Changing a minibinder against the tRNA methylase SpoU

The binder covered a surface of Brucellaceae SpoU, a tRNA G18 ribose methylase, made up of an exposed loop bearing phenylalanine and histidine side chains and the helices around it. Several lysines and arginines lay on one side of the loop, and an acidic patch on another.

Target sequence: MNNQTVNNSVIFINDLADKRLGAYLNIKERDLTGRQSRFIAEGKVVLRVLLQSAQFEAESLLITENKLAGLQDILSICPTHVPVYVVSAENMDQIAGFHVHRGVLAVGIRKTPNDINTLINHMPKNGLMLILCGISNHDNIGSIFRNAAAFEAACVLLDETCCDPLYRKAIRVSVGATLQVPYAHSCQIDDIVKTVAEAGINLIALSPQSTQSLYDLPVEGRTALLLGTEGEGLPNHLLSSLQTARIPMSRRFDSLNVATASGIALSCLSRSSFL

Starting binder, 94 residues: GKTLKDLYEEFKKMVESGSDDLNAFFDKNEDDLDAVFEKYFGNVNIGELLSEANDMDLSQYGLSEEEIKDLREFGKLYDKAYARKQKRMAEKKQ

The predicted pose of the binder on its target:
């Protein structure tokens, strides 16, 4: 029997100036919670991932009154100390700045940030990891994390210029994968590359200019895929100093979206695990 | 299930009647809206996507030219209905 009784903490709020709504106000326009410690989860699917996470926890839930009955399975796994705020449908839209059709939001917090060396130490013997350099677009970050989850990448390492995986829109695009796949959001790409190389991991930069086919790479051993775009991501000194590979494609149109490239590369390098 | 065009036409009819009852429309069509929008955009908040539809590059999502046109018009109608609702809510507070 689940002893978590979320209805005892259900708090109906009629006043839009109520301070308990502060983290939810105007989330369309800006992130009102800190990127390093707090974030907004949207919808039942993502909220379930949050509530079952070992790395994150819910600080509060905000539910549209008419959706409460349909959310009882979520509420049954919600810890009793987590307040559940309830508002009218009209007030929810005004709080968020857009129509929240699924009727549920949550404020999440990170329990413990990941350290790169810890992530490397937990990497399986034939595991894959991603290293992202300069991926600032939240659609790409979310899609890359969704791919990483689907192909069971051990972790994702992001340099300081990447979009924060806890940005609300990135979490949503990822379908909560940013709350499942271990990641570290570090300072500089050169430090990340150095640490990974010193750990003896096979580091491959994905580049359309490479003469090495991705499909010729071994699938055994620990591998790190380094991704970025030509104009934004990978500094030339990394491309000249690292082993590179390309996804074979047309030479006349070789502009592939980085999230799509990540999915193809992950599928290729993990193929023996899923056949 | 309903297509994007079916949902757009139903929403258009609602807005043209003077209604701003977004909750009624989205609740009635929840499953169809989720299915249609997930097909092209994955897990999105549909209200937020509609508010951004006229500022997005829609060519990358596998939409037909007709579907792009319908989605942009849907977004315009959404903005109108949302603004109408927000004005009504502001007048109630006075």
């Amino acid at each position: 029997m689940n002893n978590q009784t979320v209805n005892n903490s259900v708090i109906f709020i009629n006043d839009l100036a109520d301070k308990r709504l502060g983290a939810y106000l105007n989330i369309k326009e800006r992130d009102l919670t800190g990127r390093q410690s707090r974030f907004i989860a949207e919808g039942k699917v993502v909220l379930r991932v949050l509530l079952q996470s070992a790395q994150f926890e819910a600080e509060s839930l905000l539910i549209t009154e008419n959706k409460l009955a349909g959310l009882q399975d979520i509420l049954s796994i919600c810890p009793t100390h987590v307040p559940v705020y309830v508002v009218s449908a009209e007030n929810m839209d005004q709080i968020a700045g857009f129509h929240v059709h699924r009727g549920v939001l949550a404020v999440g917090i990170r329990k413990t940030p990941n350290d790169i060396n810890t992530l490397i130490n937990h990497m399986p013997k034939n595991g894959l990891m991603l290293i992202l350099c300069g991926i600032s677009n939240h659609d790409n970050i979310g899609s890359i994390f969704r791919n990483a989850a689907a192909f069971e990448a051990a972790c994702v390492l992001l340099d300081e210029t990447c979009c924060d995986p806890l940005y609300r829109k990135a979490i949503r695009v990822s379908v909560g994968a940013t709350l499942q796949v271990p990641y570290a959001h570090s300072c500089q790409i050169d430090d990340i590359v150095k640490t990974v190389a010193e750990a003896g991991i096979n580091l491959i930069a994905l580049s359309p200019q490479s003469t090495q086919s991705l499909y010729d790479l071994p699938v055994e051993g620990r591998t790190a895929l380094l991704l970025g775009t030509e104009g934004e991501g990978l500094p030339n000194h990394l491309l000249s100093s690292l082993q590179t590979a390309r996804i074979p494609m047309s030479r006349r149109f070789d502009s592939l979206n980085v999230a799509t490239a990540s999915g193809i590369a992950l599928s290729c390098l993990s193929r023996s695990s899923f056949l | 299930g309903k297509t994007l065009k079916d949902l757009y036409e139903e929403f258009k009819k609602m807005v043209e009647s003077g209604s701003d009852d977004l909750n009624a429309f989205f609740d009635k069509n929840e499953d169809d809206l989720d299915a249609v929008f997930e097909k092209y955009f994955g897990n999105v908040n549909i209200g937020e996507l509609l508010s951004e539809a006229n500022d997005m590059d829609l060519s990358q999502y596998g939409l037909s030219e007709e579907e792009i046109k319908d989605l942009r018009e849907f977004g315009k109608l959404y903005d109108k209905a949302y603004a109408r609702k927000q004005k009504r809510m502001a007048e109630k507070k006075q």

All structures and binding effects here were estimated by modelling, and none was tested experimentally. Each variant was built on the best design so far, the incumbent, and compared with it. Changes always refer to binder residues.

The first variant carried K93→Q in helix 4, and the prediction was that recognition of the target would continue about unaltered. Both side chains only grazed target L16 and Q94, so the charge probably contributed little. Binder Y82 also lost a hydrogen bond to the target's G97 backbone, at no evident cost. The starting design remained the incumbent.

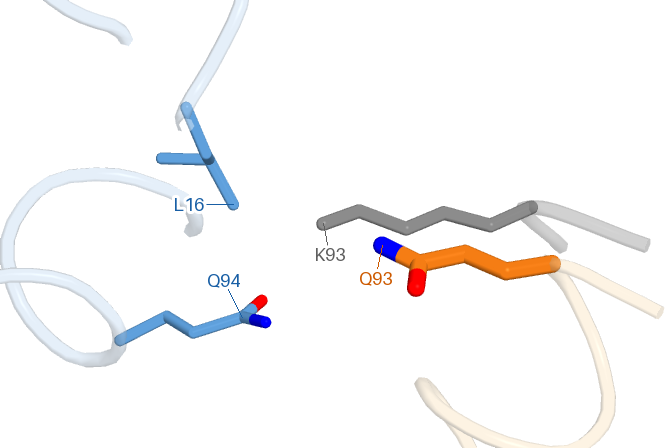
K93→Q near target L16 and Q94, with the old side chain in gray, the new one in orange and target residues in blue. Only one of the repeated predictions is pictured each time, with dashes for its possible hydrogen bonds; the text counts only contacts that most of the models share.

Put simply, E30→R with E48→K was predicted to make the binder stick far less tightly. E30, in helix 2, had formed a salt bridge with target K67. E48, in helix 3, had bridged to target R168, K169 and R172 while resting against F98. The variant could not be placed reliably on the target. Both changes would set positive charge against positive charge, a likely cause, though their shares could not be separated.

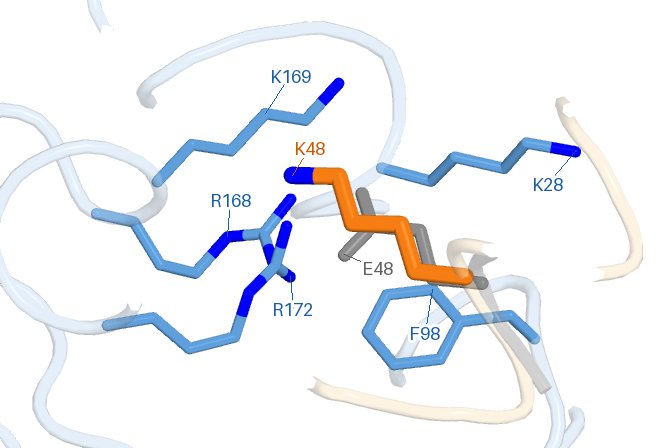
E48→K, overlaid on the earlier design's pose, with target K28, F98, R168, K169 and R172.

E48→Q on its own lowered predicted binding and left the binding mode uncertain. Glutamine keeps roughly the shape of glutamate but cannot form salt bridges. It would also remove any repulsion from nearby target E42, so the result suggested that attraction to the basic cluster outweighed that penalty.

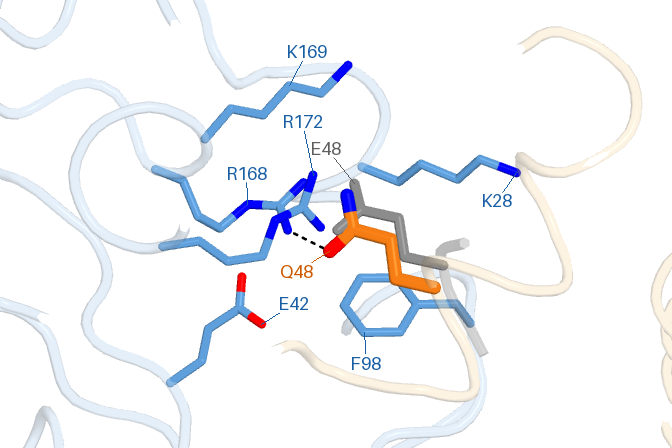
E48→Q among target K28, E42, F98, R168, K169 and R172.

With S51→W and K85→M in place, the modelled binder appeared to underperform the incumbent badly. S51, in helix 3, had hydrogen-bonded to target K28, while K85, in helix 4, had lain against target E90 and paired with D93. No dependable complex emerged. A bulky tryptophan might not fit where serine did, and methionine gives up a charge, but this pair alone could not show which mattered.

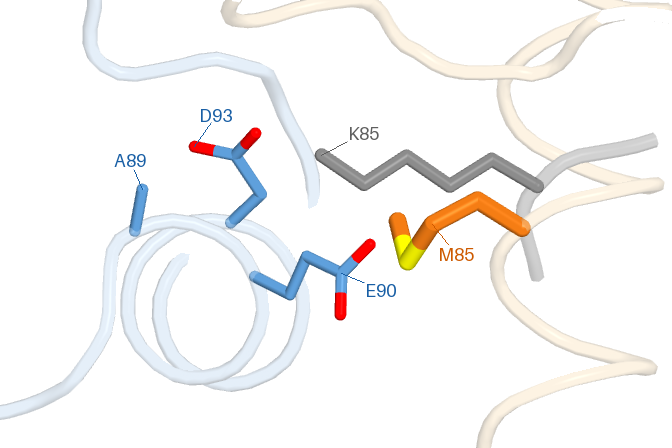
K85→M beside target A89, E90 and D93.

Upon E48→N and M89→A, the complex was predicted to form much less readily, and its geometry was unresolved. Asparagine is neutral and shorter than glutamate, so it would again give up the salt bridges to the basic cluster. Alanine would trim away the helix 4 side chain that had leaned on target E90, possibly adding to the loss.

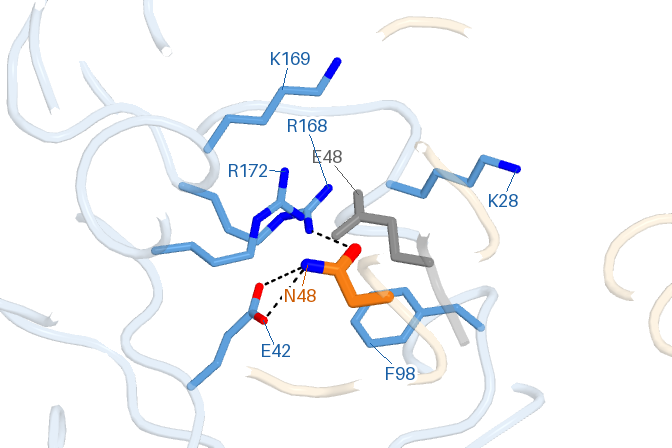
E48→N with target K28, E42, F98, R168, K169 and R172.

When Y82→L and M89→E were made together, recognition was expected to deteriorate sharply. Y82, in helix 4, had packed against target G97 and F98 and hydrogen-bonded to the backbone of D93, G97 and F98. With no trustworthy model of the new contacts, I could only infer that leucine lacked the broad ring, that glutamate was repelled by target E90, or both.

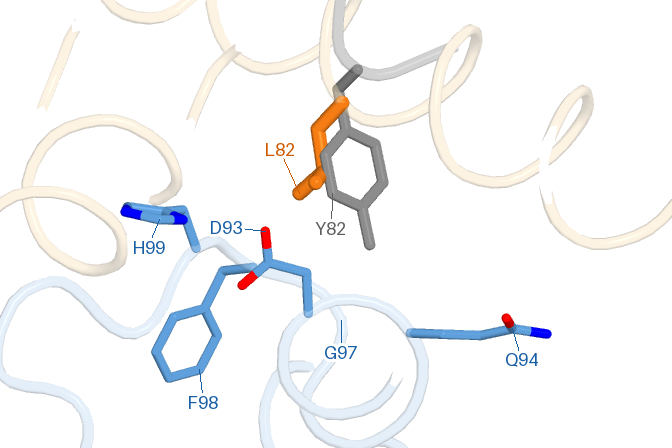
Y82→L next to target D93, Q94, G97, F98 and H99.

N23→S with N43→P made the binder stick more tightly in the prediction. In helix 2, N23 had brushed target A89, E90, D93 and H99, whereas serine brushed only A89 and H99. In the loop before helix 3, N43 had hydrogen-bonded to the target's R172 backbone, and proline instead packed against V175. Nonpolar contact and a stiffer loop may have helped, although neither change was tried alone. This variant became the incumbent.

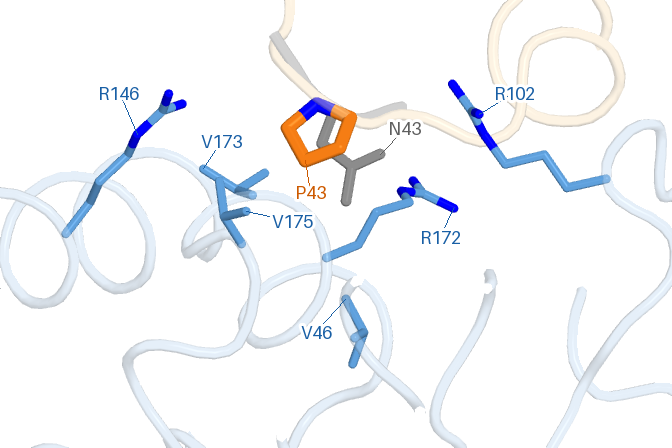
N43→P with target V46, R102, R146, R172, V173 and V175.

Here D27→F and P43→R together lowered predicted binding steeply, leaving no credible placement. D27, in helix 2, had hydrogen-bonded to target N66 and paired with K67, neither of which phenylalanine can do. Arginine would replace the proline against target V175 with a positive charge in an arginine-rich area. Either could have been responsible, and neither was kept.

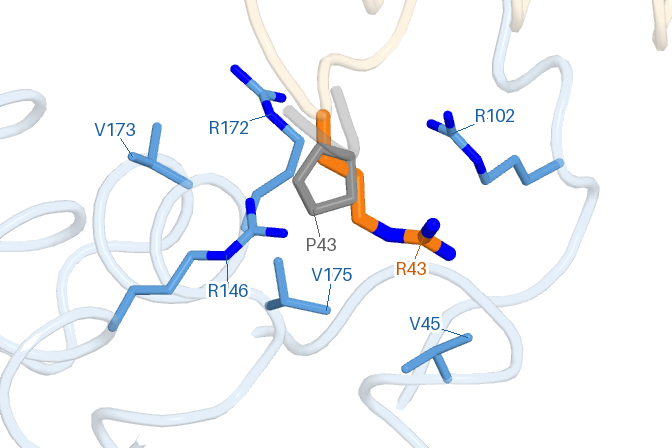
P43→R with target V45, R102, R146, R172, V173 and V175.

With Y82→W in place, the binder appeared to outbind the incumbent in the model. By then the tyrosine had just one backbone hydrogen bond, to target D93, plus its packing on G97 and F98. Tryptophan lost that bond but lay against all three residues. Since glycine leaves the backbone exposed, a broad, flat ring probably mattered more than the hydroxyl. W82 was carried forward.

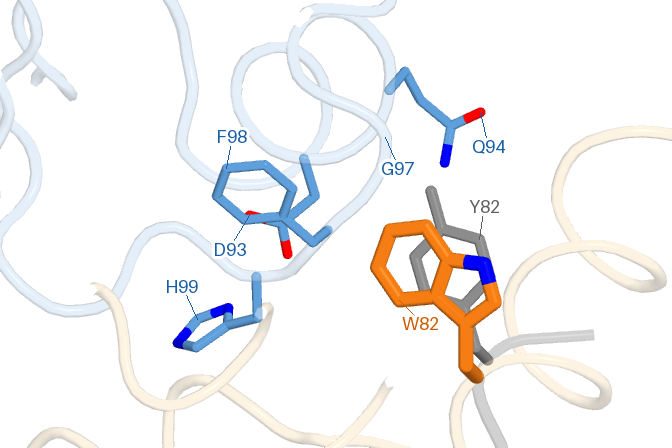
Y82→W against target D93, Q94, G97, F98 and H99.

Upon K85→Q, the modelled complex formed about as readily as before. The salt bridge to target D93 became a hydrogen bond, suggesting that a positive charge was dispensable there. The incumbent stood.

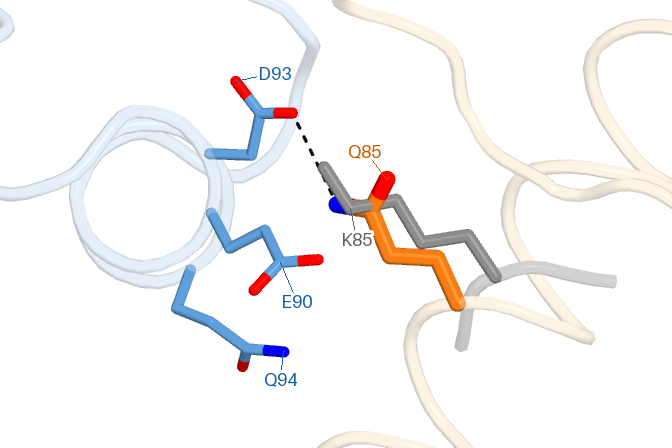
K85→Q near target E90, D93 and Q94.

When E38→Q was made in helix 2, recognition was expected to stay much the same. E38 had paired with target R102 in the incumbent, and glutamine made no lasting contact. Binder D34, which bridged to the same arginine in the starting design, may have made E38 redundant. The change was not adopted.

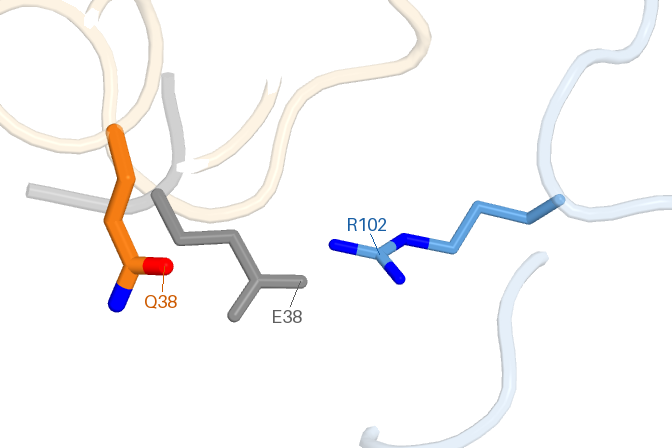
E38→Q and target R102.

Put simply, L71→V with K85→M was predicted to make the binder stick more tightly, and this variant became the incumbent. Position 71, in helix 4, had no stable target contact with either side chain. M85 gave up the salt bridge and only skimmed target D93 and Q94. These contacts did not explain the gain, and neither change could claim it alone. Methionine's tolerance here did cast suspicion on S51→W in the earlier pair, though the background differed.

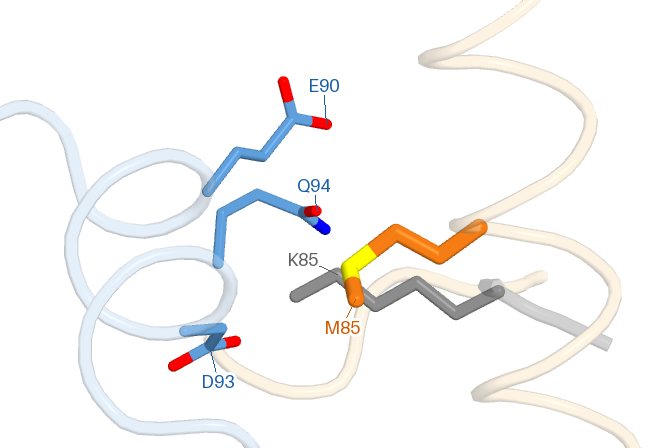
K85→M alongside target E90, D93 and Q94.

N45→F with R88→M lowered computed binding by a wide margin. Loop residue N45 had rested on target F98, and phenylalanine also reached E42, R168 and R172. In helix 4, R88 had paired with target E90, and methionine held no contact. Elsewhere, binder P43 regained packing on target V175, binder L22 lost target H99, and binder E48 was no longer close to target E42. A ring crowding charged residues, the lost salt bridge, or both may have been the cost.

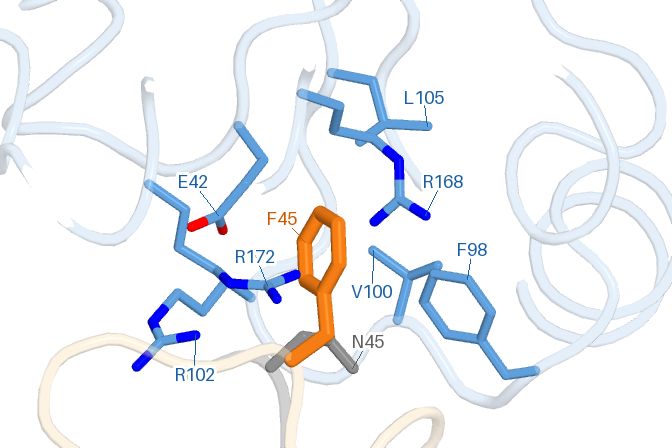
N45→F among target E42, F98, V100, R102, L105, R168 and R172.

With F26→H and E48→Y in place, the binder appeared to fall far below the incumbent in predicted binding, with no reliable arrangement on the target. F26, in helix 2, had packed against target H99 and H101, and a smaller, more polar histidine might do that less well. Tyrosine removed the charge at 48, as had every other replacement there, so F26 could not be judged separately.

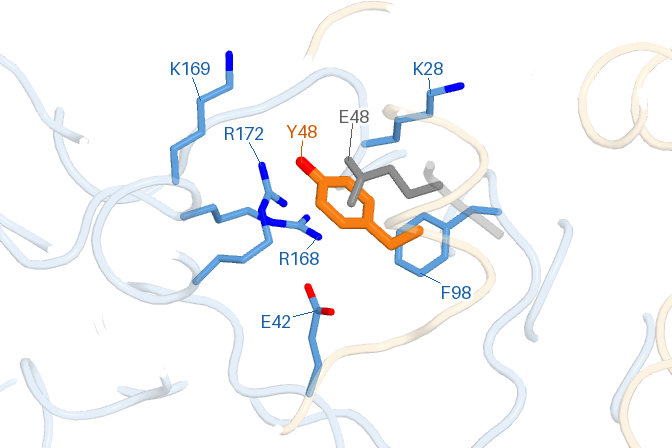
E48→Y with target K28, E42, F98, R168, K169 and R172.

Upon N45→Y alone, the complex was predicted to form less readily. Where asparagine had touched only target F98, tyrosine contacted E42, F98, V100, H101, R102 and R172 and hydrogen-bonded to the G43 backbone. More contact did not help. As with phenylalanine, the ring may have crowded the site or shielded charged groups from water.

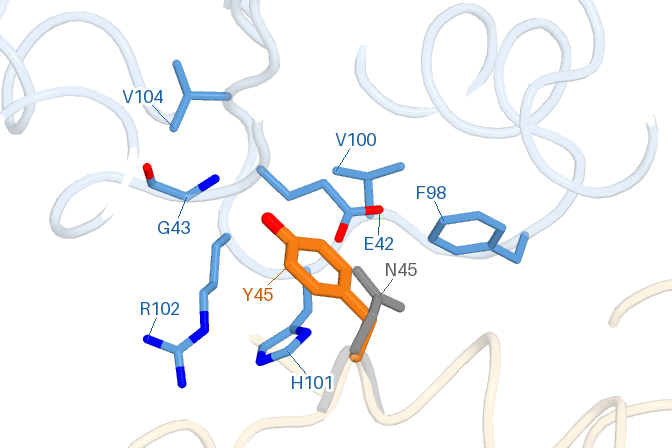
N45→Y with target E42, G43, F98, V100, H101, R102 and V104.

The best design overall carried N23→S, N43→P, L71→V, Y82→W and K85→M. It was predicted to bind far better than the start, with a confidently modelled interface in which S23 hydrogen-bonded to target N66 and P43 settled against target R172 and V173.

Final sequence: GKTLKDLYEEFKKMVESGSDDLSAFFDKNEDDLDAVFEKYFGPVNIGELLSEANDMDLSQYGLSEEEIKDVREFGKLYDKAWARMQKRMAEKKQ

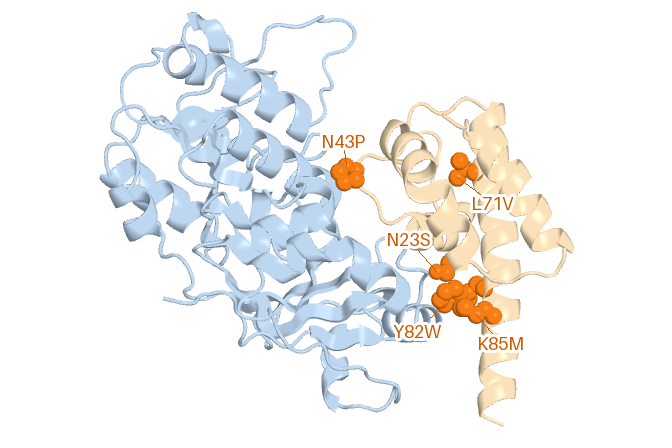
The final complex, with the target in pale blue, the binder in pale orange and side chains that differ from the start as orange spheres.

For this target, the predictions favored a binder that covers the G97 to H101 loop with nonpolar side chains and meets the surrounding basic residues with acids. The clearest preferences were glutamate at binder position 48, facing target R168, K169 and R172, and tryptophan at 82, over target D93, G97 and F98. Binder L22, F26, I46 and Y78 covered the target's histidines, D27 and E30 met target K67, D34 met target R102, and E52 met target K169, though none of these was tested singly. Serine at 23 and proline at 43 were favored as a pair, while the charges at 38, 85 and 93 looked optional. The predictions argued against removing the charge at 48 or putting an aromatic ring at 45 and, less certainly, against bulk at 51 or positive charge facing the target's lysines and arginines.